# Tuning a nanobody against yeast prephenate dehydrogenase

The target is prephenate dehydrogenase [NADP(+)] (TYR1) from Saccharomyces cerevisiae.

Target sequence: KVIGIIGLGDMGLLYANKFTDAGWGVICCDREEYYDELKEKYASAKFELVKNGHLVSRQSDYIIYSVEASNISKIVATYGPSSKVGTIVGGQTSCKLPEIEAFEKYLPKDCDIITVHSLHGPKVNTEGQPLVIINHRSQYPESFEFVNSVMACLKSKQVYLTYEEHDKITADTQAVTHAAFLSMGSAWAKIKIYPWTLGVNKWYGGLENVKVNISLRIYSNKWHVYAGLAITNPSAHQQILQYATSATELFSLMIDNKEQELTDRLLKAKQFVFGKHTGLLLLD

Starting nanobody, numbered sequentially along the chain: EVQLLESGGGEVQPGGSLRLSCAASGFTFSSYEMSWYRQAPGKQREWVSTITSGGDTNYASSVKGRFTISRDNAKNTLYLQMSSLRAEDTAVYYCAKDTGYGWDRYGEDYWGQGTLVTVKP

Modelled complex:
């Protein structure tokens, strides 16, 4: 069995190296105009580099599209039709709806669609990190087991979701979190308050240190990471709007000196948060 | 913000040597692959050499054996030692923070302004 990777950005390269280190045959491509450069750059690599995605598609039994969400439709339209009969196809995007739509629209109907999302950056050790696997379309019963066997080398914690569940959870847990911290940072910048100094742990207790560290981590991400989490996920728009609305409502209660109403609102939120608590702790 | 400042270019006779430097800031230098590219007048920009975060090196066939890439992570500096220079090495040389390839790149946004190397006949 041959694994194809279309796109050799940071995550595509991580997957290519992990799969070849585990003994899988891997064939990769990126943009055709960079082929000669990439061939020399990766001359020592264990994966095979080919000129374009047609060559990957015609030779692979499992294809992973490792491209940005904004490009997925165009690239699948170009290379998807070259897929072999019964090929398993998936992507790595952080918002699954556009990816699934592209696969449904452009892939041969006999392809299976099983896609993934690593919930970590490319510089992080994959072991123990969450890996979402989405079995969207399996016409061949063995396809899902094959994808699981390939992904095993990452030693990640595999989580099985539909694409709808993934996009909703991502909107609730990642996109809103990013929006909240980016908004706090924008507010700090506008009013010229520097809530952290170089020695953040010198003045602040545990919660403030956690807040500052999360803010710094989010602001150090590239802009297209946020775009994938928020701009390209329609579920995120509604959740971010609700966050902004709730923040404004709480502020209004504060400035109107409505202490009892504020307390009741916060107690209801507390009951919801802890009443749903099943013993899970924050993962990181 | 990522900044890359090349230096060390100049005029040299055929067979001569030059050492290019690239001062990097605005990112964790030691974590990223770094590359040199060059662009001769009227030609497309071409890859010259790459050094990984772990120190592994690779070279374009046109320069292999004559150029040596290195890095000093303590000084956030990338180097290119060029020897046995030829007329065809005349180009503007660019330092690049390698952010990957494919359909998610901002290659031009992570280039320095370049340093000119002229090999006189």
């Amino acid at each position: 069995k041959v694994i194809g990777i279309i796109g050799l950005g940071d995550m595509g390269l991580l997957y290519a190296n992990k799969f070849t280190d585990a003994g899988w045959g891997v064939i990769c491509c990126d943009r055709e105009e960079y082929y000669d450069e990439l061939k020399e750059k990766y001359a020592s690599a264990k994966f095979e580099l080919v000129k374009n995605g047609h060559l990957v598609s015609r030779q692979s039994d499992y294809i992973i599209y490792s491209v940005e969400a904004s490009n997925i439709s165009k690239i699948v339209a170009t290379y998807g039709p070259s897929s072999k009969v019964g090929t398993i196809v998936g992507g790595q995007t952080s918002c699954k709806l556009p990816e699934i739509e592209a696969f449904e629209k452009y892939l041969p109907k006999d392809c299976d669609i099983i896609t993934v999302h690593s919930l970590h950056g490319p510089k992080v050790n994959t072991e123990g990190q969450p890996l979402v696997i989405i079995n969207h379309r399996s016409q061949y019963p063995e396809s899902f087991e094959f994808v699981n066997s390939v992904m095993a080398c990452l030693k990640s914690k595999q989580v099985y979701l539909t694409y709808e569940e993934h996009d909703k959870i991502t909107a609730d847990t990642q996109a809103v979190t990013h929006a909240a911290f980016l908004s706090m940072g924008s507010a700090w910048a506008k009013i010229k308050i520097y809530p952290w100094t170089l020695g953040v742990n010198k003045w602040y207790g545990g919660l403030e240190n956690v807040k500052v560290n999360i803010s710094l981590r989010i602001y150090s991400n590239k802009w297209h990471v946020y775009a994938g989490l928020a701009i390209t996920n329609p579920s995120a728009h509604q959740q971010i709007l609700q966050y902004a609305t709730s923040a404004t409502e709480l502020f209004s209660l504060m400035i109107d000196n409505k202490e009892q109403e504020l307390t009741d609102r916060l107690l209801k939120a507390k009951q919801f948060v802890f009443g749903k608590h099943t013993g899970l702790l924050l993962l990181d | 913000e990522v900044q890359l400042l090349e230096s060390g270019g100049g005029e040299v006779q055929p067979g001569g040597s030059l050492r290019l430097s690239c001062a990097a800031s605005g990112f964790t230098f030691s974590s990223y692959e770094m590359s040199w590219y060059r662009q001769a007048p009227g030609k497309q920009r071409e890859w010259v050499s790459t050094i990984t975060s772990g120190g592994d090196t690779n070279y374009a066939s046109s320069v292999k054996g004559r150029f040596t890439i290195s890095r000093d992570n303590a000084k956030n500096t990338l180097y290119l030692q060029m020897s046995s220079l030829r007329a065809e090495d005349t180009a503007v040389y660019y330092c690049a923070k390698d952010t990957g390839y494919g359909w998610d790149r901002y290659g031009e946004d992570y280039w320095g302004q370049g340093t000119l190397v002229t090999v006189k006949p």

All structures and binding outcomes here are computed predictions, not measurements.

## Step 1: T52Y

The prediction places T52Y level with the running best, the starting nanobody, and both fare poorly. A large aromatic ring replaces a small threonine in the binder's CDR2 loop, but neither version settles into a reliable position on the target.

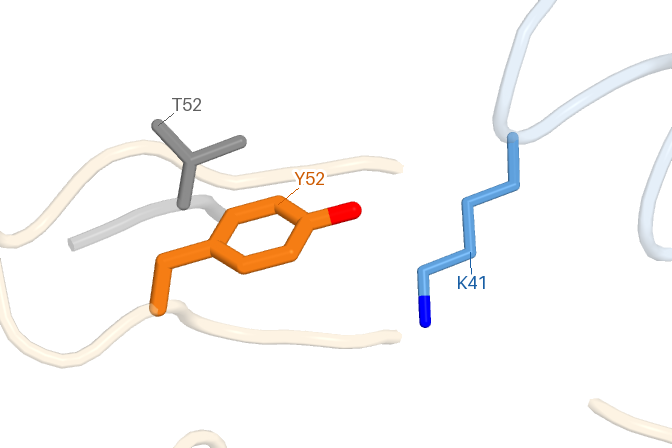
T52Y near target Lys41, with the old side chain gray, the new one orange and the target blue. Here and below, any dashes link polar atoms that lie close in one sampled model; the discussion ignores those that don't recur across predictions.

## Step 2: D104R+R105D+G107S

D104R+R105D+G107S vs. the running best: predicted to be equally poor. Two neighbouring charges in the binder's CDR3 trade places, and a flexible glycine becomes serine. The docking stays too uncertain to assign contacts, and the mutations are dropped.

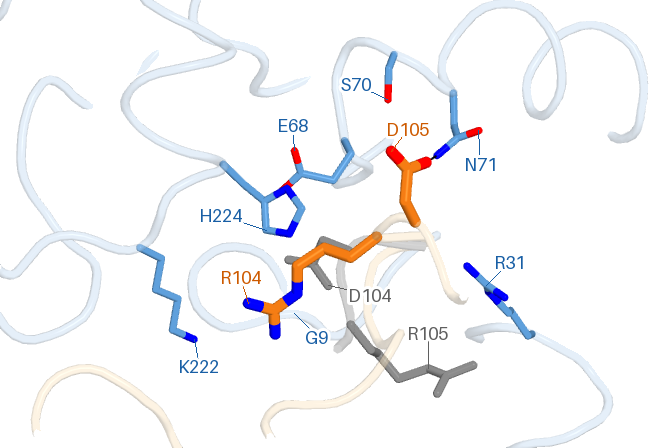
D104R and R105D, with target residues including Glu68, Ser70 and Asn71.

## Step 3: K97R+D104R+R105D

K97R+D104R+R105D leaves the binder's modelled hold as poor as that of the running best. The same charge swap now comes with an arginine that preserves the positive charge at the base of CDR3. No dependable binding mode emerges, so the starting design stays.

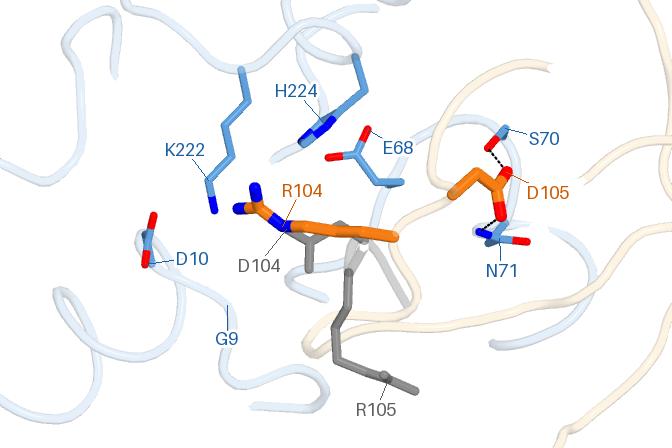
D104R and R105D, with target residues including Asp10, Glu68 and Lys222.

## Step 4: Y101F+D104L

The binder bearing Y101F+D104L is predicted to engage the target as poorly as the running best does. Removing a hydroxyl and a negative charge makes CDR3 greasier without giving it a clear place to sit. Neither mutation is kept.

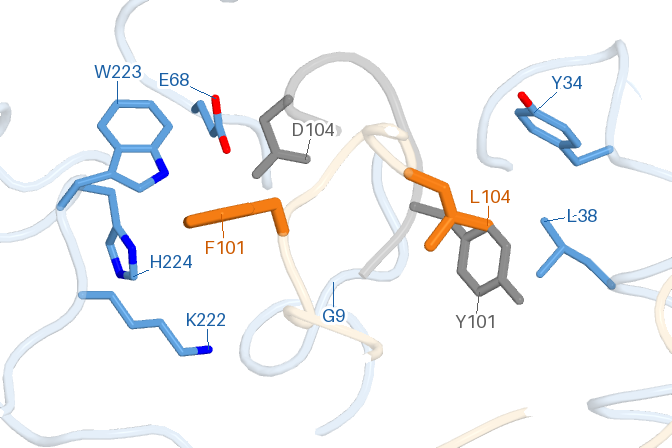
Y101F and D104L, with the old binder overlaid on the new pose and target residues including Tyr34, Leu38 and Trp223.

## Step 5: D104R+R105V

Versus the running best, the D104R+R105V variant is expected to be an equally poor binder. CDR3 loses an acid, shifts its arginine back one place and gains a small hydrophobic side chain. Its placement remains unresolved, but despite the tie it becomes the running best.

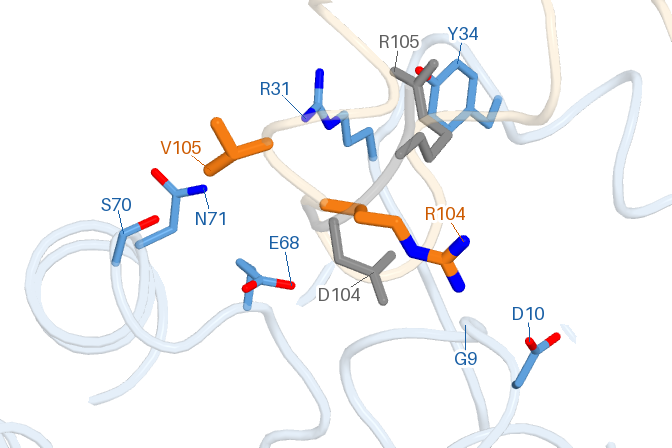
D104R and R105V, with target residues including Asp10, Arg31 and Glu68.

## Step 6: T99Y+G100M

Following T99Y+G100M, predicted binding is unaltered and still poor. Both mutations add bulk to CDR3, and losing glycine restricts the backbone. There is no trustworthy interface to interpret, and the pair is set aside.

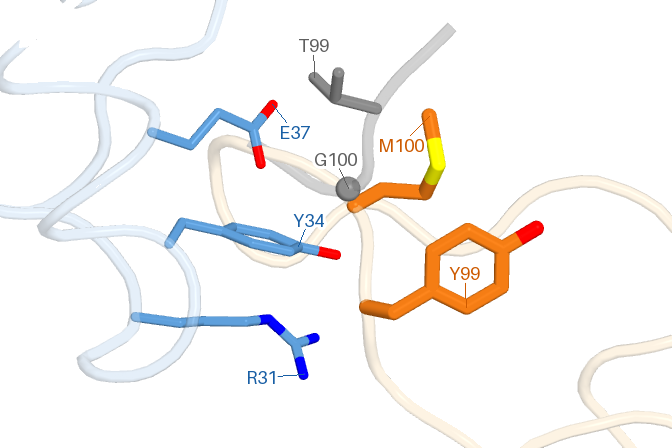
T99Y and G100M, with target Arg31, Tyr34 and Glu37.

## Step 7: V105T

Modelling places V105T at the same low level as the running best. Threonine keeps valine's branched shape and adds a hydroxyl to CDR3, yet how the binder docks is still unclear. Val105 stays.

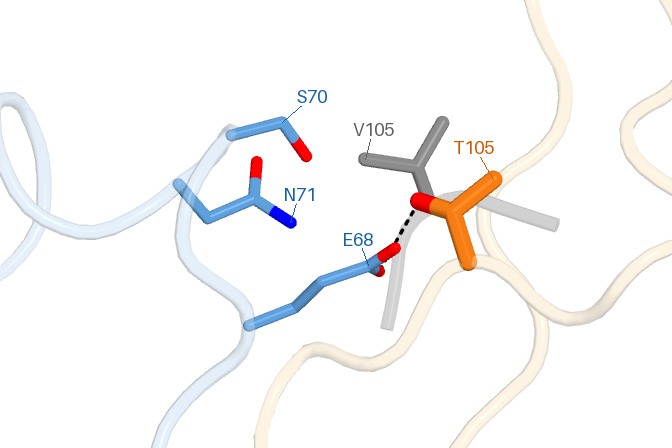
V105T, with target Glu68, Ser70 and Asn71.

## Step 8: R104S+V105D

R104S+V105D vs. the running best: about equivalent in the prediction. Removing arginine and adding aspartate makes CDR3 more negative, but produces no convincing complex. The running best is unchanged.

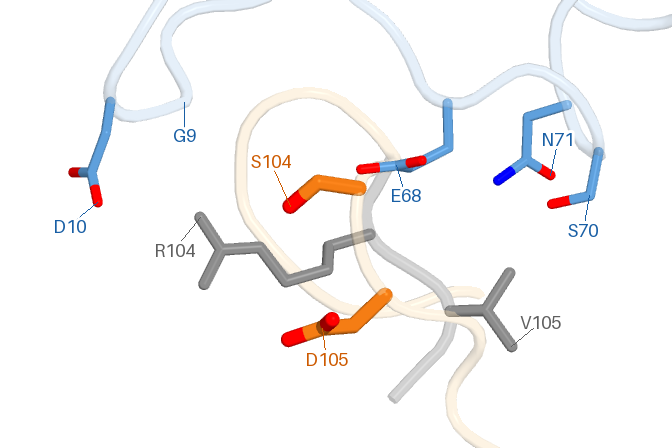
R104S and V105D, with target Gly9, Asp10, Glu68, Ser70 and Asn71.

## Step 9: S53E+V105D

S53E+V105D leaves the binder's predicted hold far tighter than that of the running best. The complex is now well defined. In CDR2, Glu53 forms a salt bridge with Lys222 on a target loop. In CDR3, Asp105 hydrogen-bonds to target Ser70, in a helix, something valine's side chain cannot do.

Asp105 also appears in steps 2, 3 and 8 without benefit, which suggests that Glu53 matters, perhaps by anchoring a second loop. Those variants carry other changes, however, so the credit cannot be cleanly divided. Both mutations are carried forward.

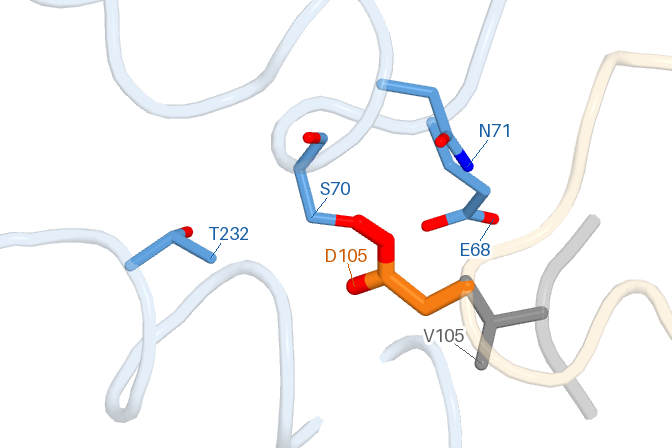
V105D, with target Glu68, Ser70, Asn71 and Thr232.

## Step 10: N58Y+S61E+G107S

The binder bearing N58Y+S61E+G107S is predicted to engage the target less tightly than the running best does. In CDR2, Tyr58 rests against target Lys41, which asparagine only grazes, while CDR3 position 107 has no lasting contact either way. In the framework, replacing Ser61 removes its backbone and side-chain hydrogen bonds to target Glu40 and leaves a glutamate brushing that acid.

Elsewhere, binder Glu33 loses its salt bridge to target Lys41 and sits near the like-charged Asp10. These costs plausibly outweigh two gains: a hydrogen bond from binder Tyr32 to target Trp223 and a salt bridge from binder Asp56 to target Lys123. The set is dropped.

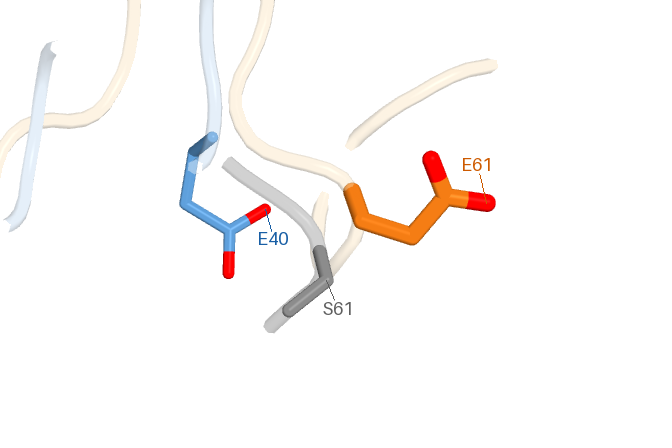
S61E, with target Glu40.

## Step 11: E53D+G54S+N58Y+G107Y

Versus the running best, the E53D+G54S+N58Y+G107Y variant is predicted to be the stronger binder. The shorter Asp53 gives up the salt bridge to target Lys222 and only skims Lys123. Binder positions 54 and 107 have no persistent partner before or after.

Tyr58 again lies against target Lys41, whose long hydrocarbon stem suits an aromatic ring. Framework Lys64 gains a salt bridge to target Glu40, as binder Ser61 loses its backbone hydrogen bond there. A better fit along this helix may explain the gain, though no mutation is isolated. All four are kept.

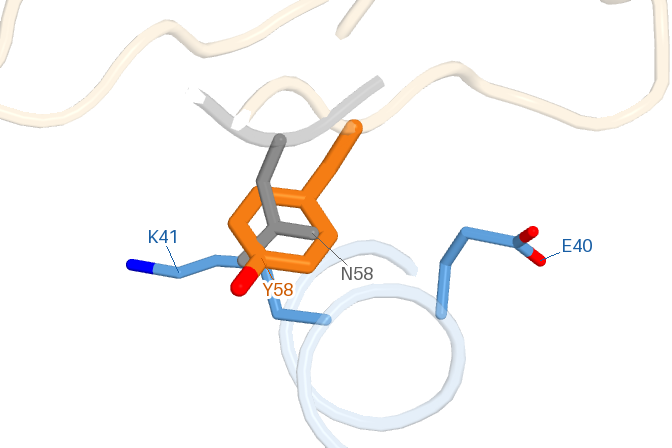
N58Y, with target Glu40 and Lys41.

## Step 12: Y58N+Y107S

Following Y58N+Y107S, computed binding is essentially unaltered. Asn58 now packs against target Lys41 too, so that contact does not require a ring, and Ser107 lightly touches target Arg31.

Binder Ser31 gains a backbone hydrogen bond to target Lys222, and binder Tyr37 leans on target Glu37. In exchange, binder Lys64 loses its salt bridge and Glu33 approaches target Asp10. The changes appear to cancel, and the running best stands.

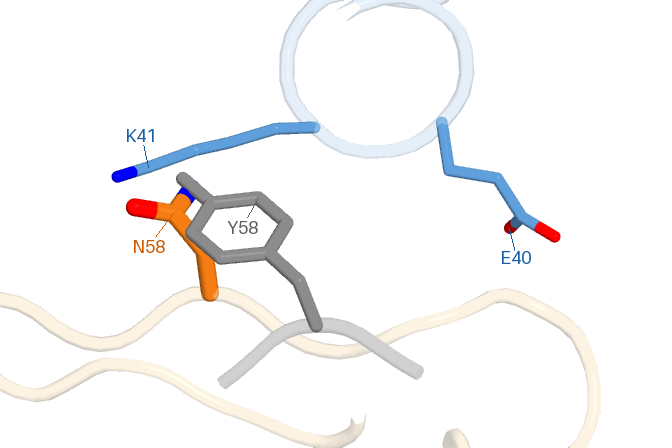
Y58N, with target Glu40 and Lys41.

## Step 13: M34I

The prediction puts M34I roughly level with the running best. Neither side chain at this CDR1 position makes a stable target contact. It usually points into a nanobody's core, where a hydrophobic swap may be tolerated. Met34 stays.

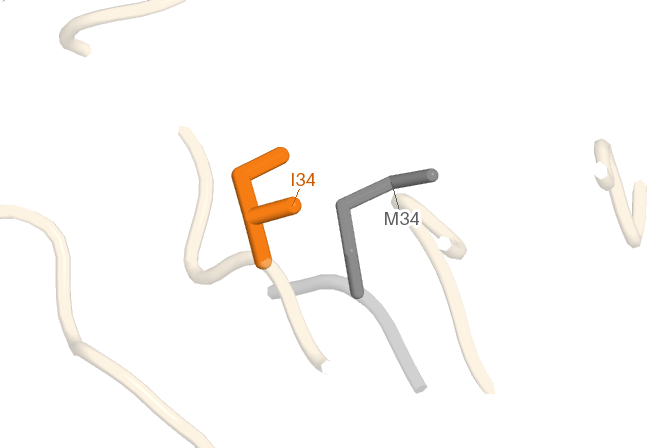
M34I, with no target residue close enough to be drawn.

## Step 14: M34I+T52Y+Y107S

M34I+T52Y+Y107S vs. the running best: weaker predicted binding. Tyr52 reaches target Tyr42 with a hydrogen bond that threonine lacks, while binder positions 34 and 107 still have no steady partner. Binder Thr28 also gains packing against target Ser220.

However, both salt bridges to target Glu40 and Lys41 disappear, as binder Lys64 lets go and Glu33 switches to target Lys222, close to the acidic Asp10. The binder seems to trade its fit on the helix for less useful contacts. Nothing is kept.

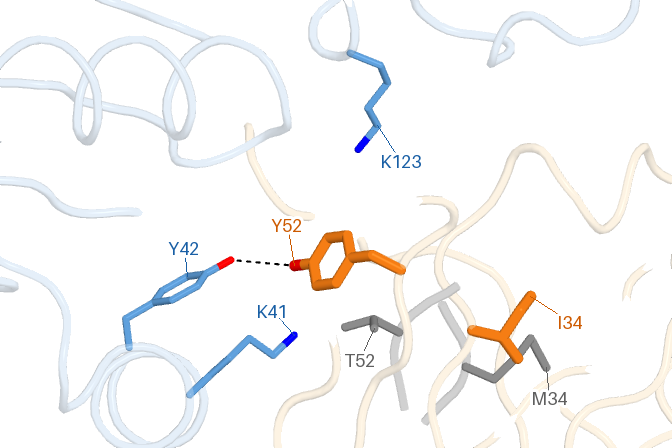
T52Y and M34I, with target Lys41, Tyr42 and Lys123.

## Step 15: M34I+Y58N+Y107S

M34I+Y58N+Y107S leaves the modelled hold far looser than that of the running best. Ile34 stays out of the interface, Asn58 packs against target Glu40 as well as Lys41, and Ser107 meets target Lys222. Binder Tyr32, Thr50 and Thr99 pick up contacts too.

The losses look more important: framework Trp47 comes off target Glu40, and binder Asp105 loses its hydrogen bonds to target Ser70 and Asn71. This discarded variant simply combines steps 12 and 13, so changes that are neutral apart can be costly together.

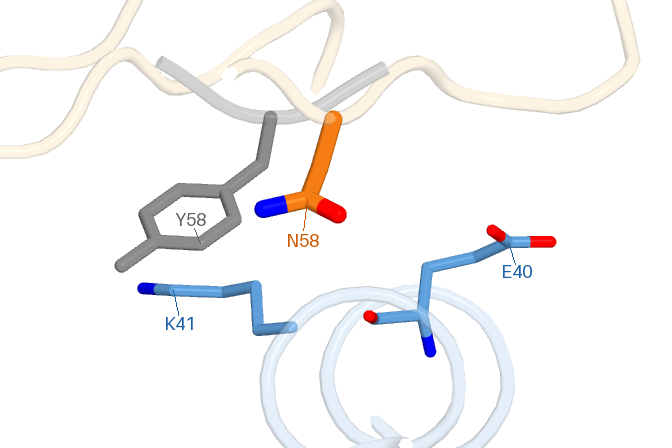
Y58N, with target Glu40 and Lys41.

## Step 16: M34I+Y107S

In the model, the binder bearing M34I+Y107S probably engages the target less tightly than the running best does. Neither position holds a target contact before or after, and binder Arg104 gains a backbone hydrogen bond to target Arg31, so the contacts do not explain a decline.

Steps 14 and 15 share this pair, hinting at an indirect effect on loop shape. Met34 and Tyr107 remain.

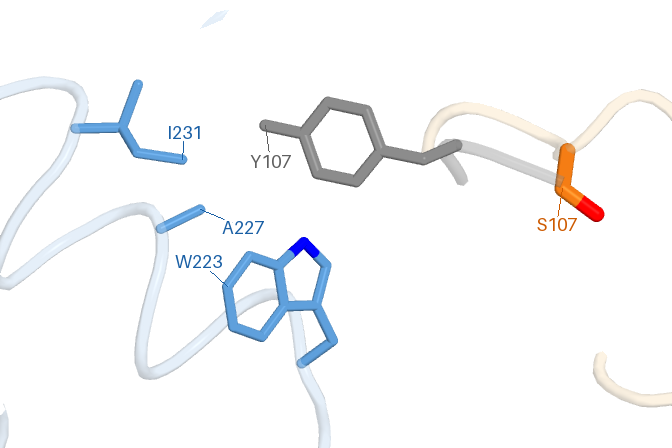
Y107S, with target Trp223, Ala227 and Ile231.

## Step 17: S35H+D53E

Versus the running best, the S35H+D53E variant is expected to be the stronger binder. One carbon longer than aspartate, Glu53 turns a glancing contact with target Lys123 into a salt bridge. In CDR1, His35 just reaches target Lys41, whereas serine has no regular partner.

Binder Trp47 and Tyr110 add packing against target Lys41 and Lys222, respectively. Together, these gains apparently outweigh binder Asp105 coming near the negative Glu68 of the target. Both mutations are kept, though their separate shares are unknown.

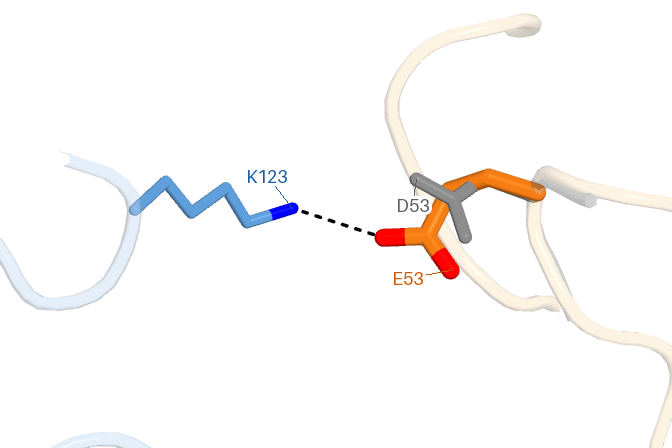
D53E and target Lys123, with the old binder overlaid on the new pose.

## The overall best design

The step 17 design is the best overall, with a confidently modelled interface and far better predicted binding than the start. Its net mutations are S35H+S53E+G54S+N58Y+D104R+R105D+G107Y.

Final sequence: EVQLLESGGGEVQPGGSLRLSCAASGFTFSSYEMHWYRQAPGKQREWVSTITESGDTYYASSVKGRFTISRDNAKNTLYLQMSSLRAEDTAVYYCAKDTGYGWRDYYEDYWGQGTLVTVKP

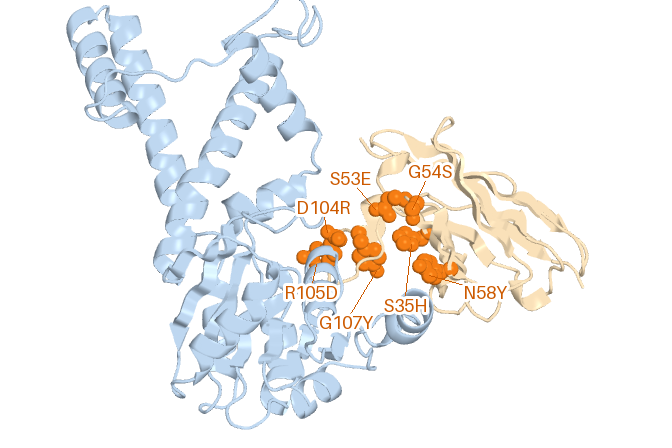
The whole final complex, with the target pale blue, the binder pale orange and side chains that differ from the start as orange spheres.

## What this target wants from a binder

The predictions favor an aromatic anchor in CDR3 supported by hydrogen bonds. Binder Trp103 nestles among target residues including Ile6, Val67, Ile75 and Tyr79, while Gly102 bonds through the backbone to target Asp30 and Glu68. Neither is ever mutated, so their importance is inferred from the structure. At binder position 105, a short hydrogen-bond acceptor, aspartate, suits target Ser70 and Asn71.

Along the target's helical stretch from Tyr34 to Lys41, the models favor rings and complementary charges. Binder Tyr101, Trp47 and Tyr58 provide packing, although asparagine can serve at 58 in some combinations. Binder Tyr37 hydrogen-bonds to target Glu37, while Glu33 and Lys64 pair with target Lys41 and Glu40, respectively.

The target's loop lysines, Lys123 and Lys222, appear to suit an acid at binder position 53, where glutamate forms salt bridges that aspartate does not.

The predictions argue against variants that put an acid beside target Glu40, pull binder Glu33 off Lys41 or break the hydrogen bonds of Asp105, and probably against pairing M34I with Y107S. These warnings all come from combined mutations, so judge each new contact alongside what the rest of the interface gives up.